Researcher: The target is an (S)-ureidoglycine aminohydrolase cupin domain-containing protein from Pucciniomycotina.

Target sequence, possibly a single domain: MPGLELAKDAVHQHKLTTLTATAAIDDVFASDDAVKPISGGVFTVTAGDDLLKYTYHYDELKVILEGTIVLEDADSGNKLEATAGDIINIKKGTTVIFSSPDAGRAFYVGQRKLRDF

Starting minibinder: SKAALEAEATYYKQAENYNKDQLDFSQGHLKKLQAEYKATGGGKGAALIAFFIRMTKKRIKQFKKDIKLYKEKHLKTAAKAAGKKFNPAAVNQ

Structure prediction before any mutation:
């Protein structure tokens, strides 16, 4: 079904679910495609010791909206410090350790079904 | 039309293959998560790994269901395009 939908100020207003004490996430919208689904949502990281380590079973693009998010590739040790306006390309199969020196907020789109993170 | 049915059958085959790829990836990752869980000895980080194990098992179960679903949709549509009867037994091969 073609059409447009708006979620006003969703990057601040959408209710997120904590995965760890330092990381929270939830999808805002998703496409309904059997082959090439996309899901987009909001991700936050705060400072602390309870870090999220996550392996992507899909490709994802992420843009940092506020603050700082540190992404470490757990296999290579490559570490990216991303701030507002930075875009990150996360390829399927990557294991990322997420942290922040203070706090960070991002919008992402991943090639997966709604909430199949 | 025959061309339209063939395009639809191709789409269902692509959906079947997407789920097969996701299943294969997820089964491999489940083994890694289980090894990591065992290595924790029930200590720090075990609860998070256990959560991802549960999510991955749910994902695997759904991918298996969707493989069967799209294989059936593909076989039905392909048979119709060819003017043949659908054979339900072929879905379970």
């Amino acid at each position: 079904m073609p059409g447009l939908e708006l979620a006003k100020d969703a990057v601040h207003q959408h209710k997120l679910t904590t995965l760890t004490a330092t990381a929270a996430i939830d999808d805002v919208f998703a496409s309904d495609d059997a082959v090439k689904p996309i899901s987009g949502g909001v991700f936050t990281v705060t400072a602390g010791d309870d870090l999220l380590k996550y392996t992507y079973h899909y490709d994802e693009l992420k843009v940092i909206l506020e603050g700082t998010i540190v992404l470490e590739d757990a296999d290579s040790g490559n570490k990216l410090e991303a701030t507002a306006g930075d875009i990150i390309n996360i390829k399927k199969g990557t294991t990322v350790i997420f942290s922040s020196p203070d706090a960070g907020r991002a919008f992402y789109v991943g090639q997966r079904k709604l909430r199949d993170f | 039309s025959k061309a339209a049915l063939e395009a639809e059958a191709t789409y269902y085959k692509q959906a079947e293959n997407y789920n097969k790829d996701q299943l294969d990836f997820s089964q491999g990752h489940l083994k890694k998560l289980q090894a990591e869980y065992k290595a924790t000895g029930g200590g720090k980080g075990a609860a998070l790994i256990a959560f991802f194990i549960r999510m991955t098992k749910k994902r695997i179960k759904q991918f298996k269901k969707d493989i069967k679903l799209y294989k059936e949709k593909h076989l039905k549509t392909a048979a119709k395009a060819a003017g043949k009867k659908f054979n339900p037994a072929a879905v379970n091969q």

Modeller: Every structure and binding outcome here is computed, and none is measured.

Researcher: Does D21L+E36K+F51I improve the binder's affinity? Its D21 forms a salt bridge with target K92, E36 grazes target K53, and F51 rests on target L19.

Modeller: No, predicted affinity drops sharply. The candidate cannot be placed reliably on the target, so its new contacts are unknown. Leucine cannot keep the salt bridge, and lysine may repel target K53, but the three effects cannot be separated.

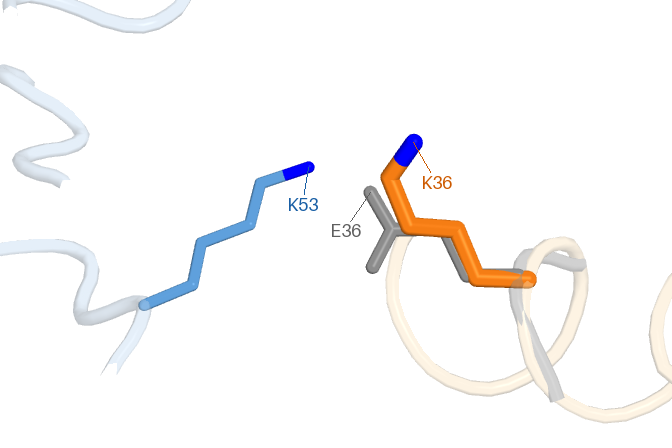
Binder E36K near target K53, overlaid on the earlier design's pose, with the old side chain gray, the new one orange and the target residue blue. These views use one predicted model apiece and draw its polar contacts as dashes; the description keeps to bonds found in a majority of the models.

Researcher: Should A15Q+Q22R+F52Y bind worse than the starting design? Binder A15 touches target A34, Q22 hydrogen-bonds to the backbone and side chain of target H57, and F52 lies against target L52 and Y54.

Modeller: Yes, it is predicted to bind far worse, with no dependable binding arrangement. All three side chains grow, so crowding is a possible cause.

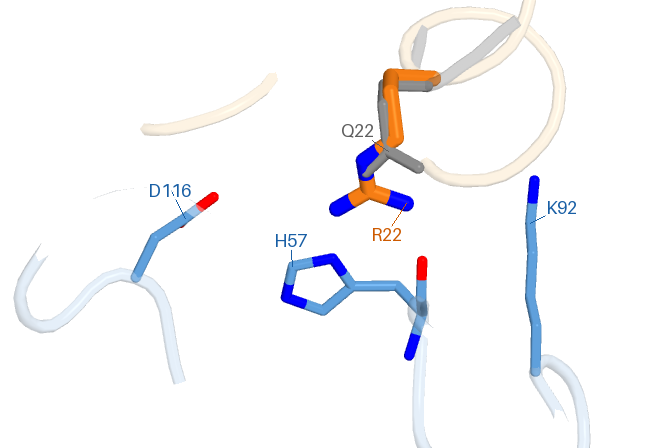
Binder Q22R overlaid on the earlier pose, with target H57, K92 and D116.

Researcher: What's the likely effect of Q14M? Q14, in the binder's first helix, leans on target V35.

Modeller: Likely a loss in binding against the starting design. Methionine still touches target V35 in the model, and a nonpolar side chain would seem to suit valine, so the contacts don't explain the loss.

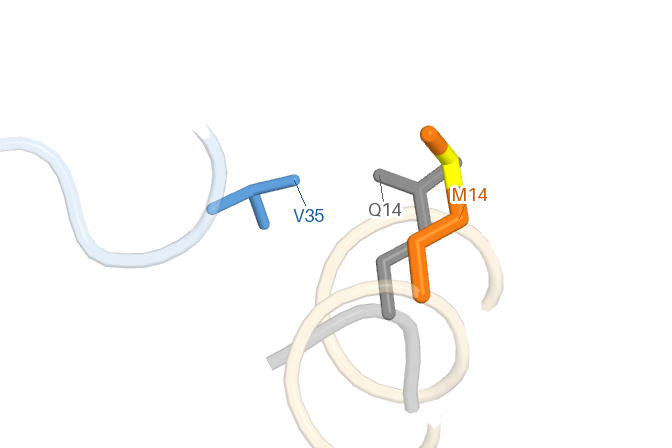
Binder Q14M beside target V35.

Researcher: Would Q22T outcompete the starting design? It replaces only the first-helix glutamine that hydrogen-bonds to target H57.

Modeller: No, it is predicted to lose, and its placement is uncertain. Threonine can form hydrogen bonds, but it is probably too short to reach where glutamine does.

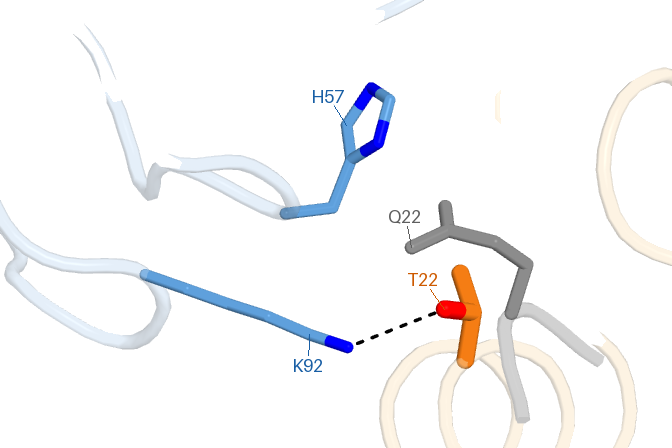
Binder Q22T with target H57 and K92.

Researcher: Does Y11V+F25E+F52R improve affinity? Binder Y11 touches target A34 and V35 and hydrogen-bonds to the A34 backbone. Binder F25 nestles among target Y56, H57, K92 and G93, while F52 meets target L52 and Y54.

Modeller: No, computed affinity falls steeply, and no convincing complex emerges. Three aromatic rings disappear together, two in exchange for charges, which plausibly sacrifices packing and adds groups that are costly to bury.

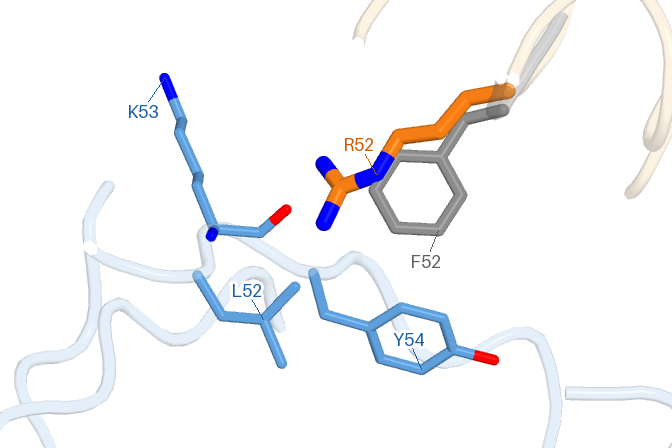
Binder F52R superimposed on the earlier pose, with target L52, K53 and Y54.

Researcher: Should Q22L bind worse than the starting design? Again the original glutamine's partner is target H57.

Modeller: Yes, far worse by prediction, with no trustworthy placement. Leucine is near glutamine in size, but its side chain cannot hydrogen-bond, which suggests that filling the space is not enough here.

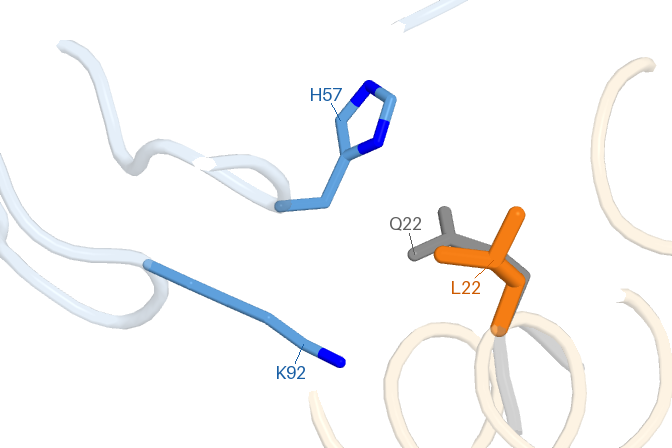
Binder Q22L with target H57 and K92.

Researcher: What's the likely effect of A15L+F25M+H29T? Along the binder's first helix, A15 meets target A34, F25 occupies the patch around target Y56, and H29 rests on target T55.

Modeller: Likely a large loss in binding, with the modelled contacts unresolved. Leucine may crowd target A34, and methionine and threonine may fit less well than the flat rings they replace, though none is tested alone.

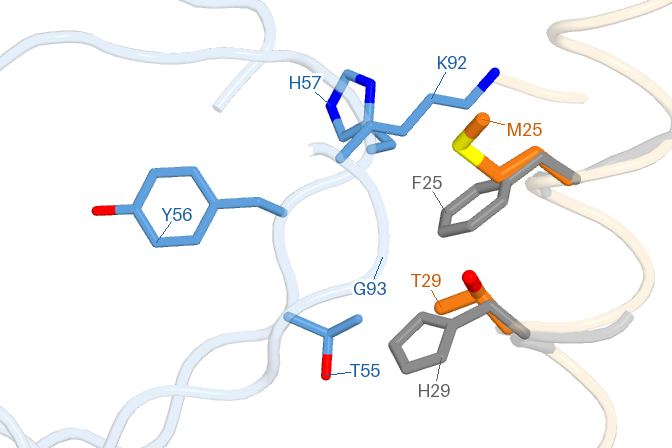
Binder F25M and H29T overlaid on the earlier pose, with target T55, Y56, H57, K92 and G93.

Researcher: Would D21N outcompete the starting design? This first-helix aspartate pairs with target K92.

Modeller: No, it is expected to lose by a wide margin, and its position on the target is unclear. Asparagine keeps roughly the same shape without the negative charge, so the salt bridge is probably what matters.

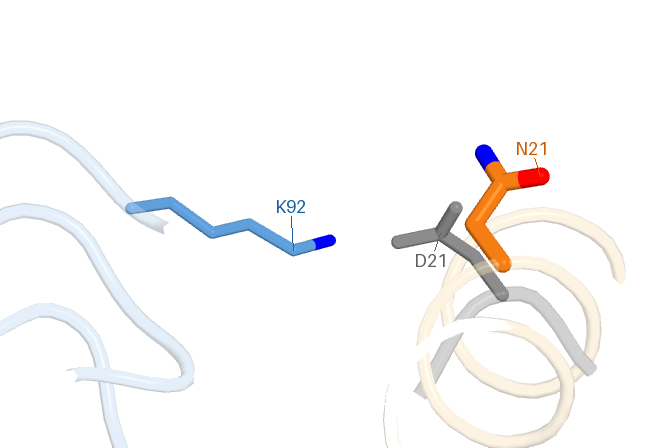
Binder D21N beside target K92.

Researcher: Does M55R improve affinity? M55, in the binder's second helix, only brushes target F117.

Modeller: Yes, predicted affinity improves greatly, and this becomes the best design so far. R55 hydrogen-bonds to the backbone of target R115 and F117. Arginine's long side chain ends in hydrogen-bond donors suited to backbone oxygens, so it plausibly turns a marginal contact into an anchor at the end of the target chain.

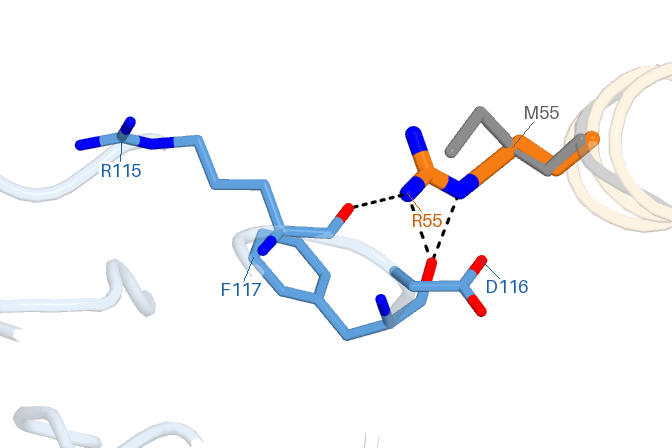
Binder M55R with target R115, D116 and F117.

Researcher: With M55R carried forward, should Q22N+H29Q+R55F bind worse than the best design so far? Binder Q22 bonds to target H57, H29 touches target T55, and R55 holds the target backbone at R115 and F117.

Modeller: Yes, it is predicted to be much worse, and no reliable arrangement appears. Phenylalanine cannot supply arginine's hydrogen bonds, and asparagine offers glutamine's amide on a shorter reach. Either could contribute, as could losing the histidine.

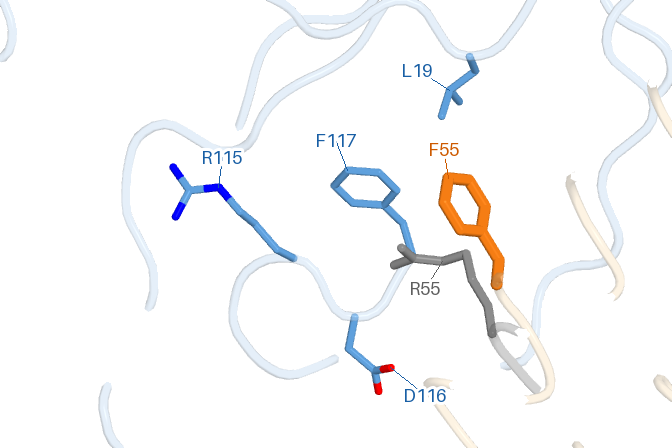
Binder R55F with target L19, R115, D116 and F117.

Researcher: What's the likely effect of A15G+R55P+D66S? Binder A15 contacts target A34, R55 bonds to target R115 and F117, and D66 forms a salt bridge with target K113.

Modeller: Likely a large loss in binding, and the predicted complex is too uncertain to read. The side chains behind those hydrogen bonds and the salt bridge are gone. Glycine and proline also tend to destabilize helices, so the binder's fold may suffer.

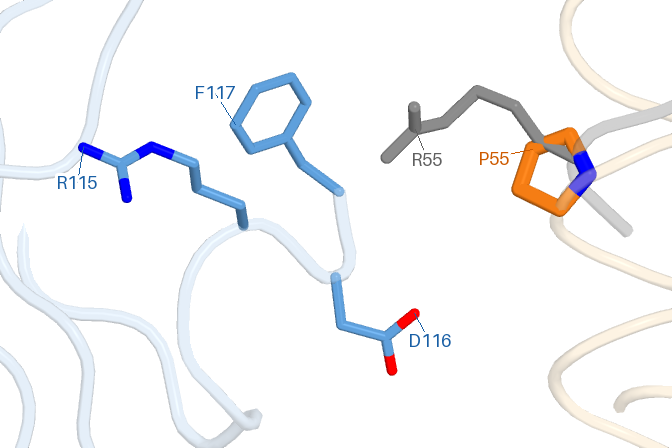
Binder R55P with target R115, D116 and F117.

Researcher: Would A15E+F25N+F51L outcompete the best design so far? Binder A15 sits against target A34, F25 against target Y56, H57, K92 and G93, and F51 against target L19.

Modeller: No, it is predicted to lose heavily, without a settled binding position. A charge beside target A34 and the loss of two aromatic surfaces are plausible causes, but their shares are unknown.

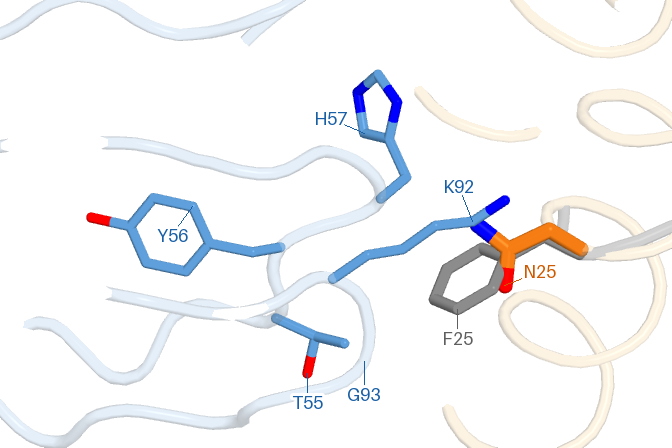
Binder F25N superimposed on the earlier pose, with target T55, Y56, H57, K92 and G93.

Researcher: Does Y11I+Q14M+L48F improve affinity? In the best design so far, Y11 hydrogen-bonds to target D33 and the A34 backbone while touching A34 and V35. Binder Q14 also meets target V35, and L48 contacts target T20 and L52.

Modeller: No, modelled affinity drops sharply, and the new contacts cannot be assigned. Isoleucine lacks tyrosine's ring and hydroxyl, and phenylalanine may be too bulky at binder position 48, though neither explanation is isolated.

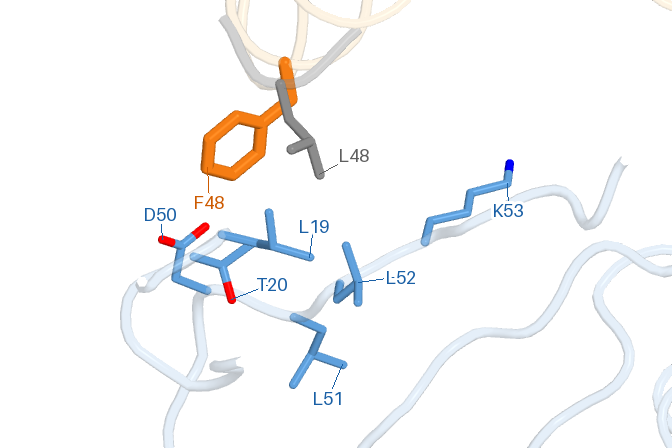
Binder L48F with nearby target residues including L19, T20 and L52.

Researcher: Should Q22S+R55L+Y70W bind worse than the best design so far? Binder Q22 bonds to target H57, R55 bonds to target R115 and F117, and Y70 lies against target A34.

Modeller: Yes, far worse in the prediction, which gives no clear docking arrangement. Serine is short and leucine is nonpolar, so both hydrogen-bonding sites probably suffer. Tryptophan's own effect cannot be read from this combination.

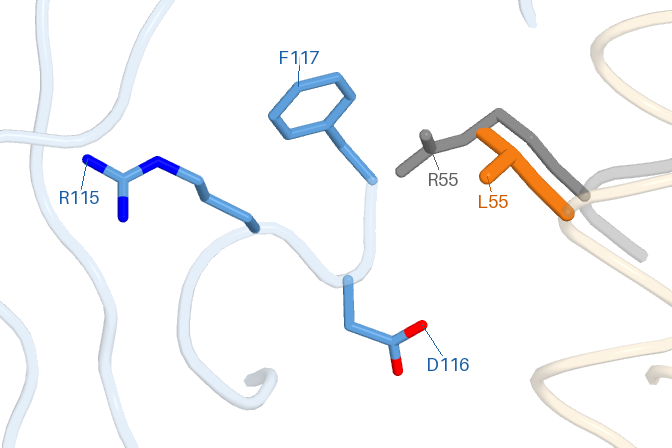
Binder R55L with target R115, D116 and F117.

Researcher: What's the likely effect of Y11F? This removes just the hydroxyl from the tyrosine that bonds to target D33 and A34 and rests against A34 and V35.

Modeller: Likely a loss in binding. In the model, F11 keeps only the contact with target V35. Binder Q14, A15 and Y18 also lose touch with target V35, A34 and P37, respectively, although Q22 gains a hydrogen bond to target K92. The hydroxyl seems to help seat this whole stretch of the first helix.

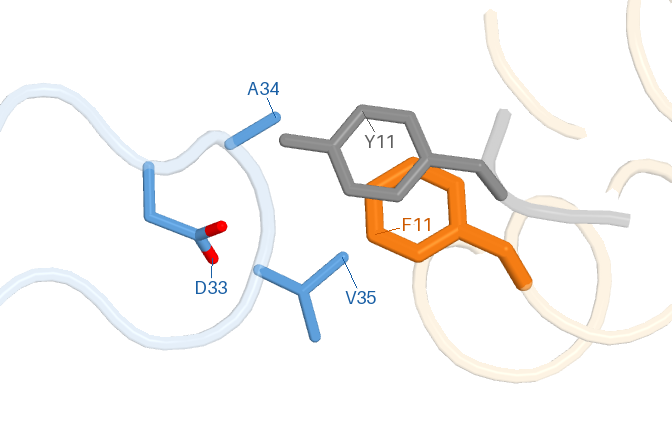
Binder Y11F with target D33, A34 and V35.

Researcher: Would Q14M+F63N+E72K outcompete the best design so far? Binder Q14 touches target V35. In the second helix, F63 just grazes target D116, and E72 has no consistent target contact.

Modeller: Yes, it is predicted to win, and all three replacements are kept. M14 still touches target V35, while N63 and K72 make no lasting contact, so the contacts don't explain the gain. Q14M alone is unfavorable in the starting design, and the other two are never tested separately, so none can take the credit.

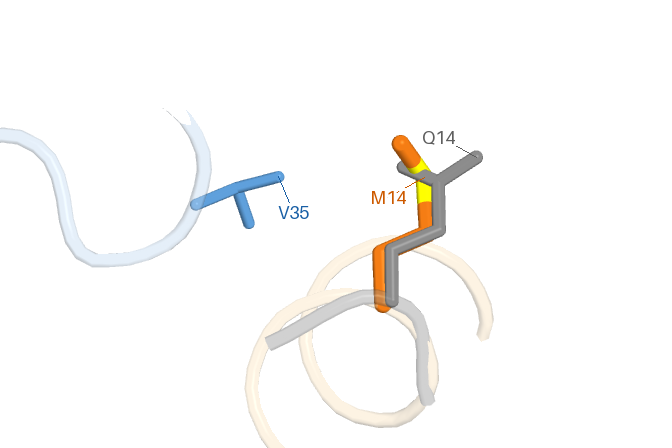
Binder Q14M next to target V35.

Researcher: Which design is best overall?

Modeller: The one carrying Q14M+M55R+F63N+E72K. It is predicted to bind far better than the start, with a confidently modelled interface.

Final sequence: SKAALEAEATYYKMAENYNKDQLDFSQGHLKKLQAEYKATGGGKGAALIAFFIRRTKKRIKQNKKDIKLYKKKHLKTAAKAAGKKFNPAAVNQ

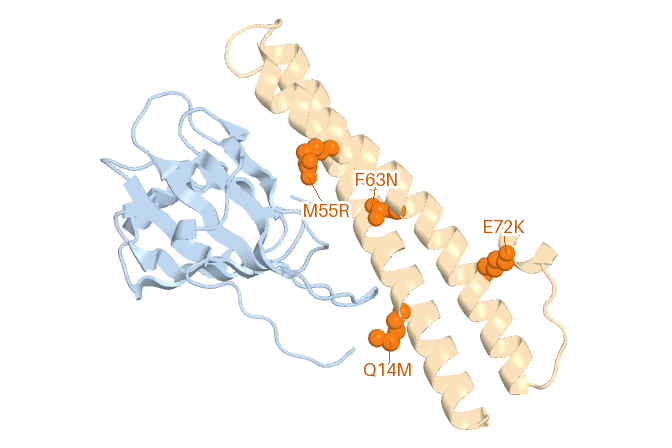
The final complex, with the target pale blue, the binder pale orange and the side chains changed by Q14M+M55R+F63N+E72K as orange spheres.

Researcher: What does this target want from a binder?

Modeller: The predictions favor specific polar anchors on two helices. Single replacements give the clearest evidence: tyrosine at binder position 11 for target D33 and A34, a negative charge at 21 for target K92, glutamine at 22 for target H57, and arginine at 55 for the target backbone at R115 and F117.

Around these, the favored design keeps aromatic F25 in the patch by target Y56, and nonpolar L48, F51 and F52 against target L19, T20, L52 and Y54. Small A15 and aromatic Y70 meet target A34, H29 meets target T55, and acidic D66 pairs with target K113. These positions change only in combinations, so their individual needs are less certain. Binder Y18, on target P37, and R59, linking target H57 and D116, are never varied.

The predictions argue against neutralizing binder D21, shortening Q22 or making it nonpolar, and removing the Y11 hydroxyl. More tentatively, they disfavor replacing R55, stripping the central aromatic rings, or putting glycine or proline into the helices.